Editing a minibinder against a PilZ domain-containing protein

A phenylalanine stood out among the leucines, isoleucines and methionines of this binding site, a hydrophobic stretch of helical surface with charged residues along it. The target was a PilZ domain-containing protein from Legionellaceae, and the sequence used may be a single domain of it. All structures and binding effects described here were computed, and none were measured.

Target sequence: MTMPVHERRQHFRIDDHIYFDYRILAPGEFCSDIEITNQLLGENGQKYMEAAQYFQGIDYELAELTQVMAVKEPALAHYLNLLNAKIDYLSRQMLMSSKVQLRKVNISLGGMAFKTMEQIREKTNLKIILYTKPKMIPIIVDAVVVYSQYQSETHYRTAVAFCNLTSEQEQLLSQHILQAQIKSRAD

Starting binder, 63 residues long: GKREAERAVRDGRDAILERHSAIIRSRKRHGEGEKEYLIDTVRQMLNLLAAKLDYLVDVAYPN

Predicted structure:
């Protein structure tokens, strides 16, 4: 029995480096978004999550005003966008957790694969925090292990499928993947 | 530390607000009717940028 066509189309994948971390959940274990944020990112993690959400609302309004301004004053609109980018940079420097490391991944809208130091049993639930480019907006996703295969020298390639992504999370992931594709083609 | 970071954020905010003021003064001097609409748009954008900076100060360094 072959996989459905739409399932194969949802598996477009890219190689990338992203900031993420995860927690393995015991069978039946529940872990709230607040709990996982505190565990993986520490005290400033929740503050950054909240700032990122607040900034998304403001940045939506700024984007509309930028379109208005750019009609007659494109250089000024660009200048103000650069100031906004500097504020976003400050928020990352002040609040983004240094506990989360940049790691190599293979990622798609349907899931991700990465190296682990241990084998994680198929169907094990994970809770993952990952930062989407370009603005480093964190999302918290539920995932389930599809496979965890020995590679070499005590490393495993662990692949997970994302569960129940919200429309907002899908949009952020789609933008991340699109930007990575554009950057790869420009190289 | 904390005090240096707060000063840097405040200084950045003040620089943005001063540039906003200078832009507004220049546009008013040219006296163009359509420019009031554009000036209002700039004011809104700068107020939003200032709100983001104020948020960072309040969240990162509560008094």
């Amino acid at each position: 029995m072959t996989m459905p066509v739409h399932e194969r189309r949802q598996h477009f994948r890219i190689d990338d480096h992203i900031y993420f971390d995860y927690r393995i959940l015991a069978p039946g274990e529940f872990c709230s978004d607040i709990e996982i944020t505190n565990q993986l990112l520490g005290e400033n993690g929740q503050k950054y999550m909240e700032a990122a959400q607040y900034f998304q609302g403001i940045d939506y309004e700024l984007a509309e005003l930028t379109q208005v301004m750019a009609v007659k004053e494109p250089a000024l609109a660009h200048y103000l966008n650069l100031l906004n980018a500097k504020i976003d940079y400050l928020s990352r420097q002040m609040l983004m957790s240094s506990k989360v490391q940049l790691r190599k991944v293979n990622i798609s809208l349907g899931g991700m694969a990465f190296k682990t130091m241990e084998q994680i049993r198929e169907k094990t639930n994970l809770k993952i925090i990952l930062y989407t480019k370009p603005k480093m907006i964190p999302i918290i996703v539920d995932a389930v292990v599809v496979y965890s295969q020995y590679q070499s020298e005590t490393h495993y390639r662990t692949a997970v499928a994302f569960c129940n992504l919200t429309s907002e999370q899908e949009q952020l992931l789609s933008q991340h993947i699109l930007q990575a594709q554009i950057k790869s083609r420009a190289d | 530390g904390k005090r240096e970071a707060e000063r840097a954020v405040r200084d950045g905010r003040d620089a943005i607000l001063e540039r906003h003021s200078a832009i507004i003064r220049s546009r008013k001097r040219h006296g163009e009717g359509e420019k009031e609409y554009l000036i209002d748009t700039v004011r809104q954008m700068l107020n939003l940028l200032a709100a983001k900076l104020d948020y960072l100060v309040d969240v990162a360094y509560p008094n």

The starting binder met the target mainly through its second helix. Each variant was made from the current lead, meaning the best design up to that point, and was compared with it.

The first variant combined Leu49Phe and Tyr55Glu, and predicted affinity worsened. Both positions sat on the binder's second helix, where Leu49 had rested against the target's Leu83, Asn84 and Ile87, and Tyr55 against its Ala51 and Tyr54. The variant could not be placed reliably on the target. A bulky ring at 49 may have crowded its neighbours, or a charge at 55 may have suited that largely nonpolar patch poorly, but the two effects could not be separated. Neither edit was kept.

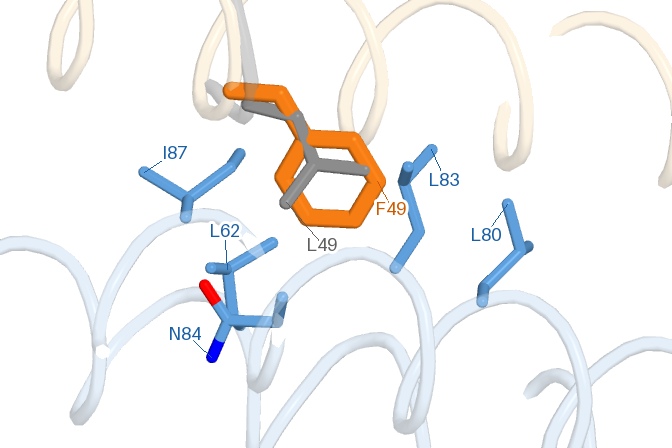
Leu49Phe beside target Leu62, Leu80, Leu83, Asn84 and Ile87, with the old side chain in gray, the new one in orange and target residues in blue. Dashes in these pictures mark polar contacts in a single prediction; a bond that most other predictions lack is treated as absent in the text.

After Leu49His, the binder was predicted to bind about as before. Histidine held on to leucine's partners, also reached the target's Leu62 and Leu80, and made a hydrogen bond to the Leu80 backbone. The cost of burying a polar ring may have cancelled those gains. Leu49 stayed.

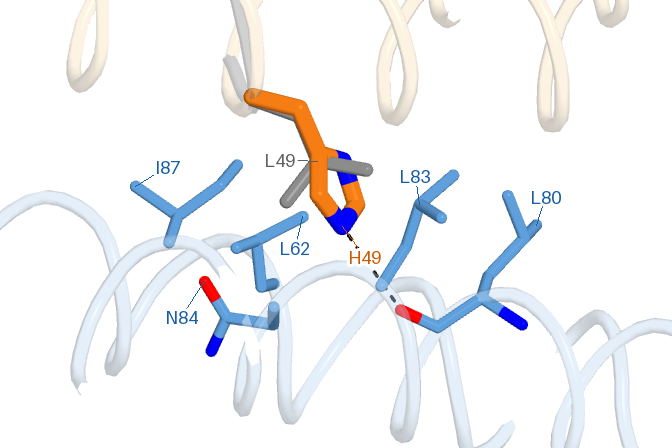
Leu49His with target Leu62, Leu80, Leu83, Asn84 and Ile87.

Thr41Val, earlier in the same helix, was expected to raise affinity. Valine lay against the target's Leu65 and Met69, just as threonine had, and the binder's Leu38 gained contact with Met69. Valine has nearly threonine's shape but carries a methyl in place of the hydroxyl, which probably made it a better match for these greasy neighbours. This variant became the current lead.

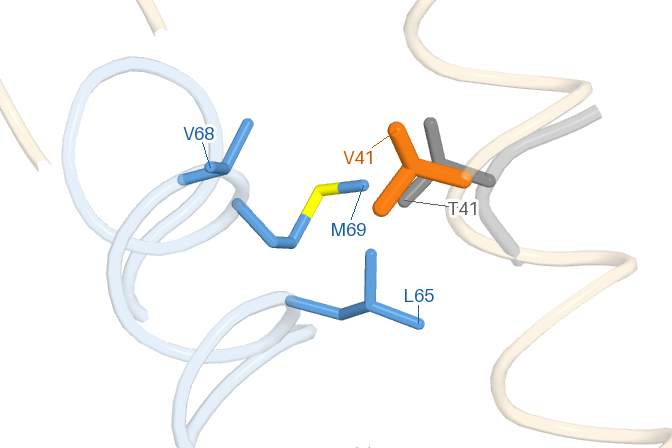
Thr41Val with target Leu65, Val68 and Met69.

With that lead as the baseline, Ala22Glu and Tyr55Phe together raised predicted affinity. Position 22, on the binder's first helix, had no lasting contact with the target before or after. At 55, phenylalanine met the target's Ala51 and Tyr54 as tyrosine had. Shedding the hydroxyl may have made the ring easier to bury, and the glutamate may have acted indirectly, but the contacts did not show which edit mattered. Both were carried forward.

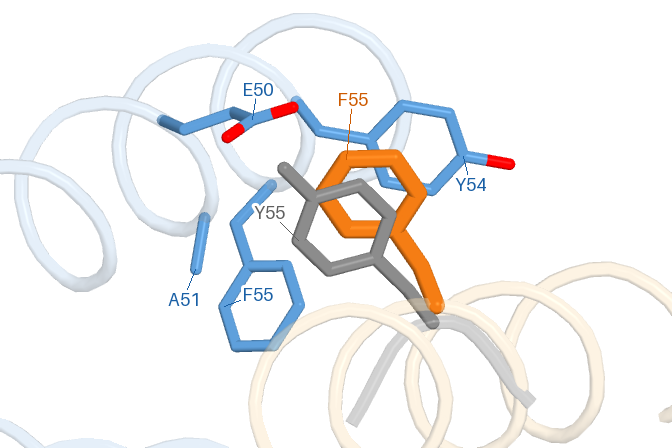
Tyr55Phe with target Glu50, Ala51, Tyr54 and Phe55.

The computed verdict on Phe55Leu was sharply reduced binding. Leucine still touched the target's Tyr54 and picked up the target's own Phe55, but it lost Ala51, while the binder's Leu49 came away from target Leu83. A broad, flat ring seemed to cover this patch in a way that a smaller, branched side chain could not. The current lead kept its phenylalanine.

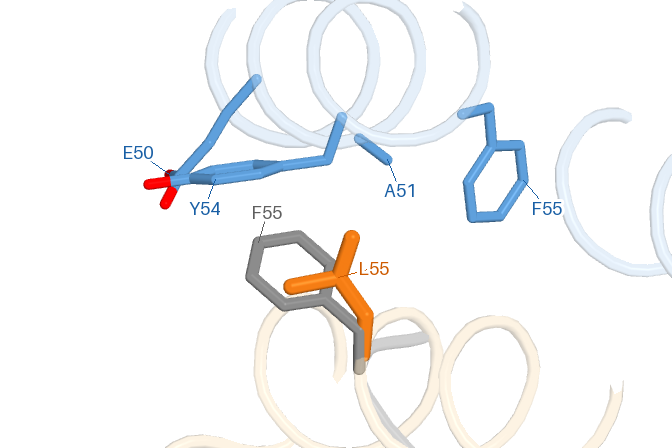
Phe55Leu with target Glu50, Ala51, Tyr54 and Phe55.

With Val41Trp, modelled affinity fell steeply. Tryptophan retained the target's Leu65 and Met69 and added a hydrogen bond to the Leu65 backbone. Elsewhere, binder Gln44 and Leu49 gained contacts, but binder Leu38 lost target Met69 and Lys72, and binder His20 lost target Val68. The large ring probably wedged this end of the interface apart. Val41 was retained.

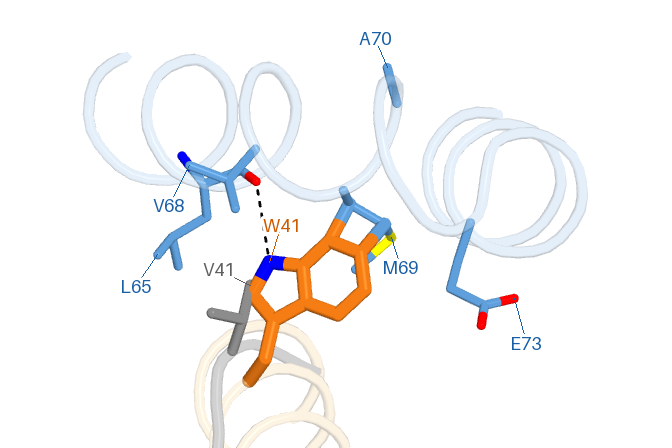
Val41Trp with target Leu65, Val68, Met69, Ala70 and Glu73.

Next came Leu49Val, and predicted affinity worsened. Valine touched the target's Leu62 and Leu83 but no longer reached Asn84 or Ile87. New contacts from binder Leu46 to target Leu80 and from binder Lys52 to target Asn84 did not make up the difference. Since the longer histidine had been tolerated here, reach may have counted for more than hydrophobicity alone. The edit was dropped.

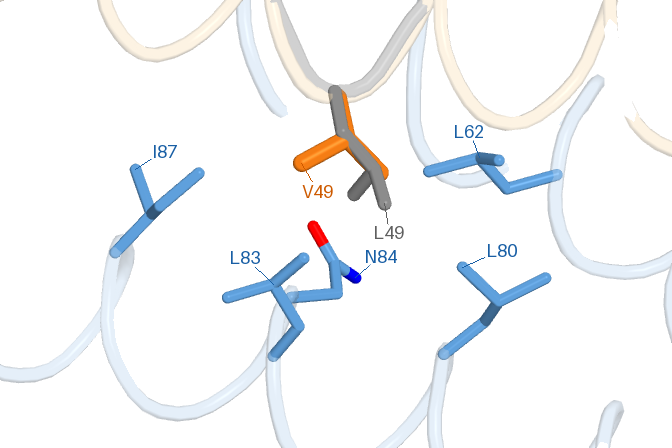
Leu49Val with target Leu62, Leu80, Leu83, Asn84 and Ile87.

After Met45Ile, in the middle of the second helix, the binder was expected to bind much as it had. Isoleucine nestled among the same target residues, Leu62, Leu65, Thr66 and Leu80, and binder Leu49 gained contact with Leu62. Either hydrophobic side chain appeared to fill the space adequately, and Met45 remained.

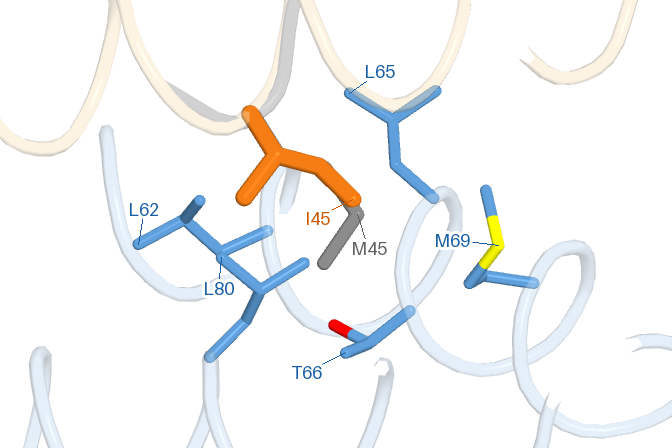
Met45Ile with target Leu62, Leu65, Thr66, Met69 and Leu80.

Leu17Phe and Leu56Glu, made together, were expected to lower affinity greatly. In the current lead, Leu17 on the first helix touched the target's Gln67, and Leu56 on the second sat against its Leu90, Ser91, Met94 and Leu95. No trustworthy arrangement of the new complex emerged. Putting a carboxylate into that mostly hydrophobic cluster was a plausible cause, although a contribution from Phe17 could not be excluded. Both edits were discarded.

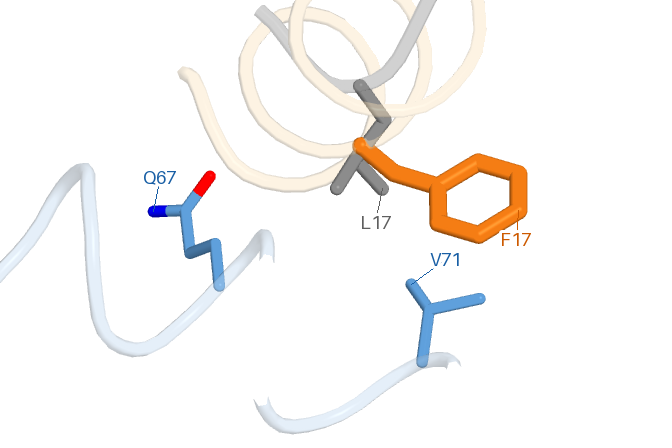
Leu17Phe with target Gln67 and Val71, the variant overlaid on the earlier design's pose.

Against the current lead, His20Leu raised predicted affinity by a large margin. Histidine, on the first helix, had made a hydrogen bond to the target's Glu64 and leaned on Val68. Leucine lay against a different patch, the target's Tyr79 and Leu80. The binder's Ile23 and Ile24 now met target Leu76, and its Arg27 met target Glu73, while at the far end binder Leu56 lost target Leu95 and binder Tyr61 lost target Met94. The change of partners suggested that the first helix had settled into a new position, where it could bury more hydrophobic surface. This variant became the current lead.

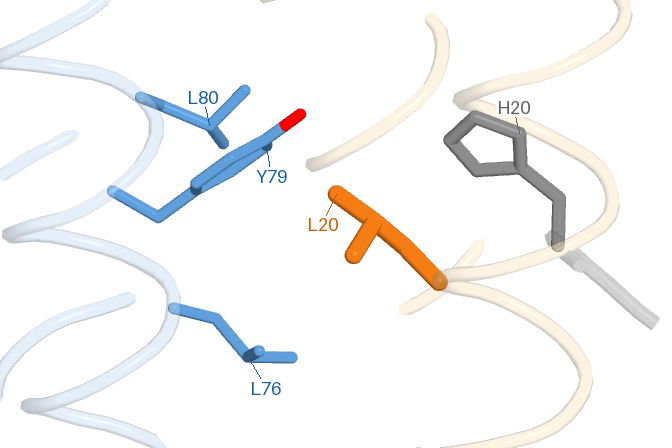
His20Leu with target Leu76, Tyr79 and Leu80, the old binder overlaid on the new pose.

The computed verdict on Glu34Gln was essentially unchanged binding. Near the start of the second helix, glutamate had formed a salt bridge with the target's Lys72, which the neutral glutamine only grazed. Salt bridges open to water often contribute little, and that may have been the case here. Glu34 stayed.

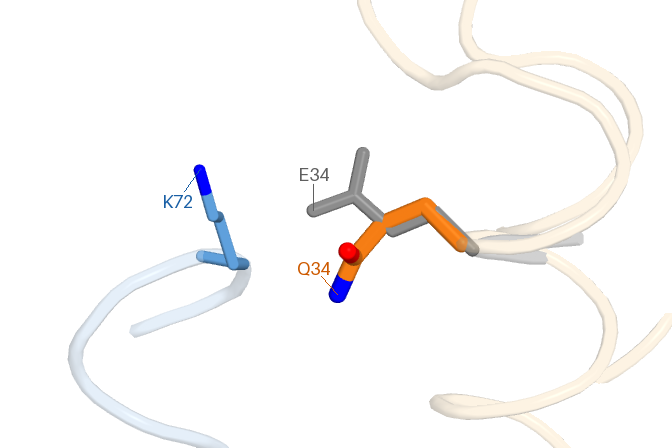
Glu34Gln with target Lys72.

With Leu46Ile, modelled affinity stayed about where it was. Leucine on the second helix had pressed against the target's Leu80, whereas isoleucine hardly reached it, and binder Leu49 lost touch with target Leu62. Those contacts apparently carried little of the load. The edit was not adopted.

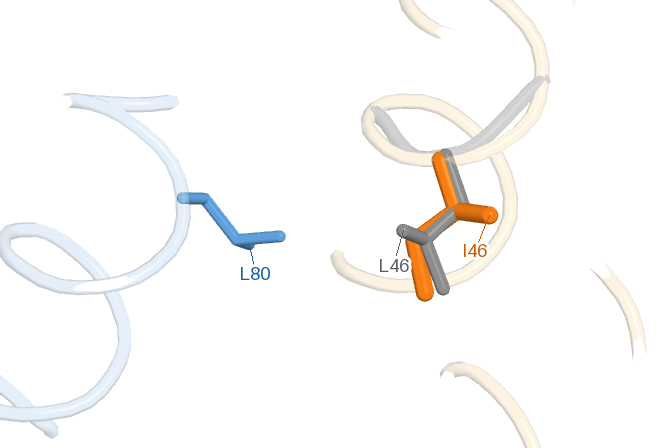
Leu46Ile with target Leu80.

Glu34Met followed, and predicted affinity was maintained. Methionine lay along the target's Lys72 but had no charge to pair with it. As with glutamine, this suggested that the salt bridge was dispensable, though removing it brought no clear benefit. The current lead was left as it was.

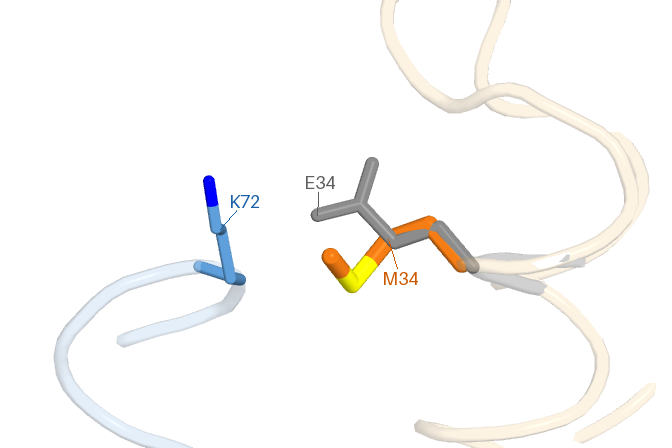
Glu34Met with target Lys72.

Tyr37Phe, one turn further along the helix, was expected to leave affinity intact. Either ring rested on the target's Val68, so the hydroxyl seemed to matter little there. Tyr37 was kept.

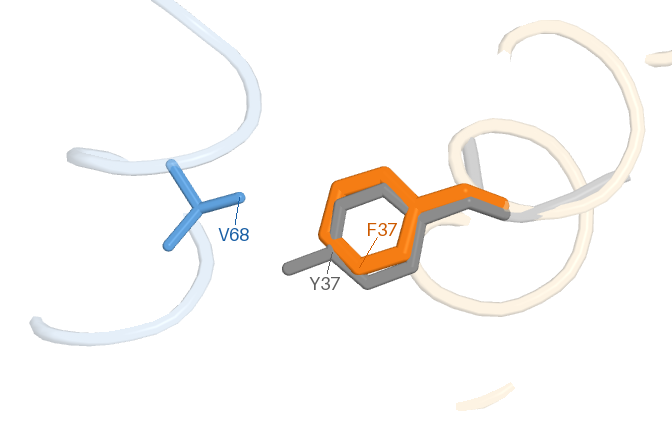
Tyr37Phe with target Val68.

Relative to the current lead, Leu56Phe lowered predicted affinity. The ring kept the target's Leu90, Ser91 and Met94 and added Leu95, but it lost the target's Phe55, as did the binder's neighbouring Phe55. The extra bulk may have nudged this end of the helix away from the target's aromatic ring. Leu56 remained.

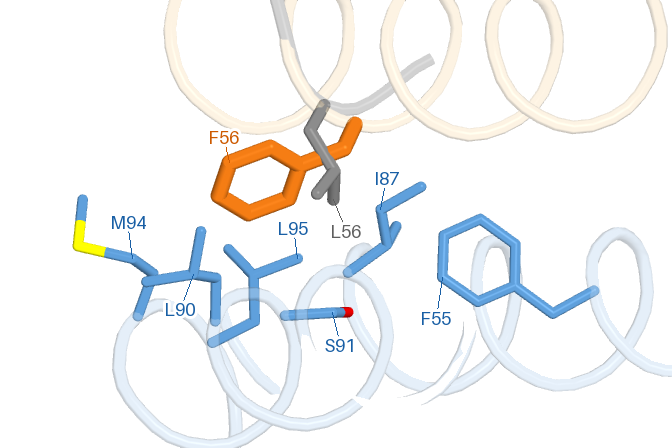
Leu56Phe with target Phe55, Ile87, Leu90, Ser91, Met94 and Leu95.

The best design overall carried His20Leu, Ala22Glu, Thr41Val and Tyr55Phe. It was predicted to bind far better than the starting binder, and its interface was modelled with confidence.

Final sequence: GKREAERAVRDGRDAILERLSEIIRSRKRHGEGEKEYLIDVVRQMLNLLAAKLDFLVDVAYPN

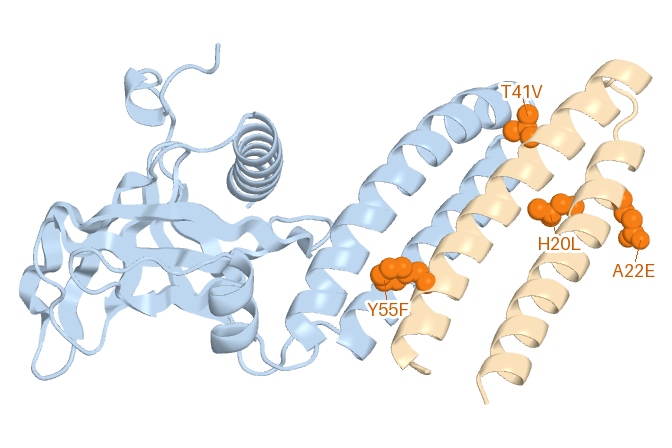
The final complex, with the target in pale blue, the binder in pale orange and side chains that differ from the start as orange spheres.

For this target, the predictions favored a long hydrophobic face on the binder's second helix, running through Leu38, Val41, Met45, Leu48, Leu49, Phe55 and Leu56. Within that face, binder Lys52 paired with the target's Asp59 and Asp88, though no edit tested its importance. They also strongly favored leucine at binder position 20, which joined Ile23 and Ile24 in laying the first helix against the target's Leu76, Tyr79 and Leu80.

Size and shape mattered alongside polarity. The predictions favored a small nonpolar side chain at binder position 41, an aromatic ring at 55, leucine at 56, and something with the reach of leucine or histidine at 49. Positions 34, 37, 45 and 46 tolerated the replacements tried. The choices to avoid, by these predictions, were extra bulk at 41 or 56, a shorter side chain at 49 and leucine at 55. Glutamate at 55 or 56 also looked unfavorable, although each was tried only alongside another edit.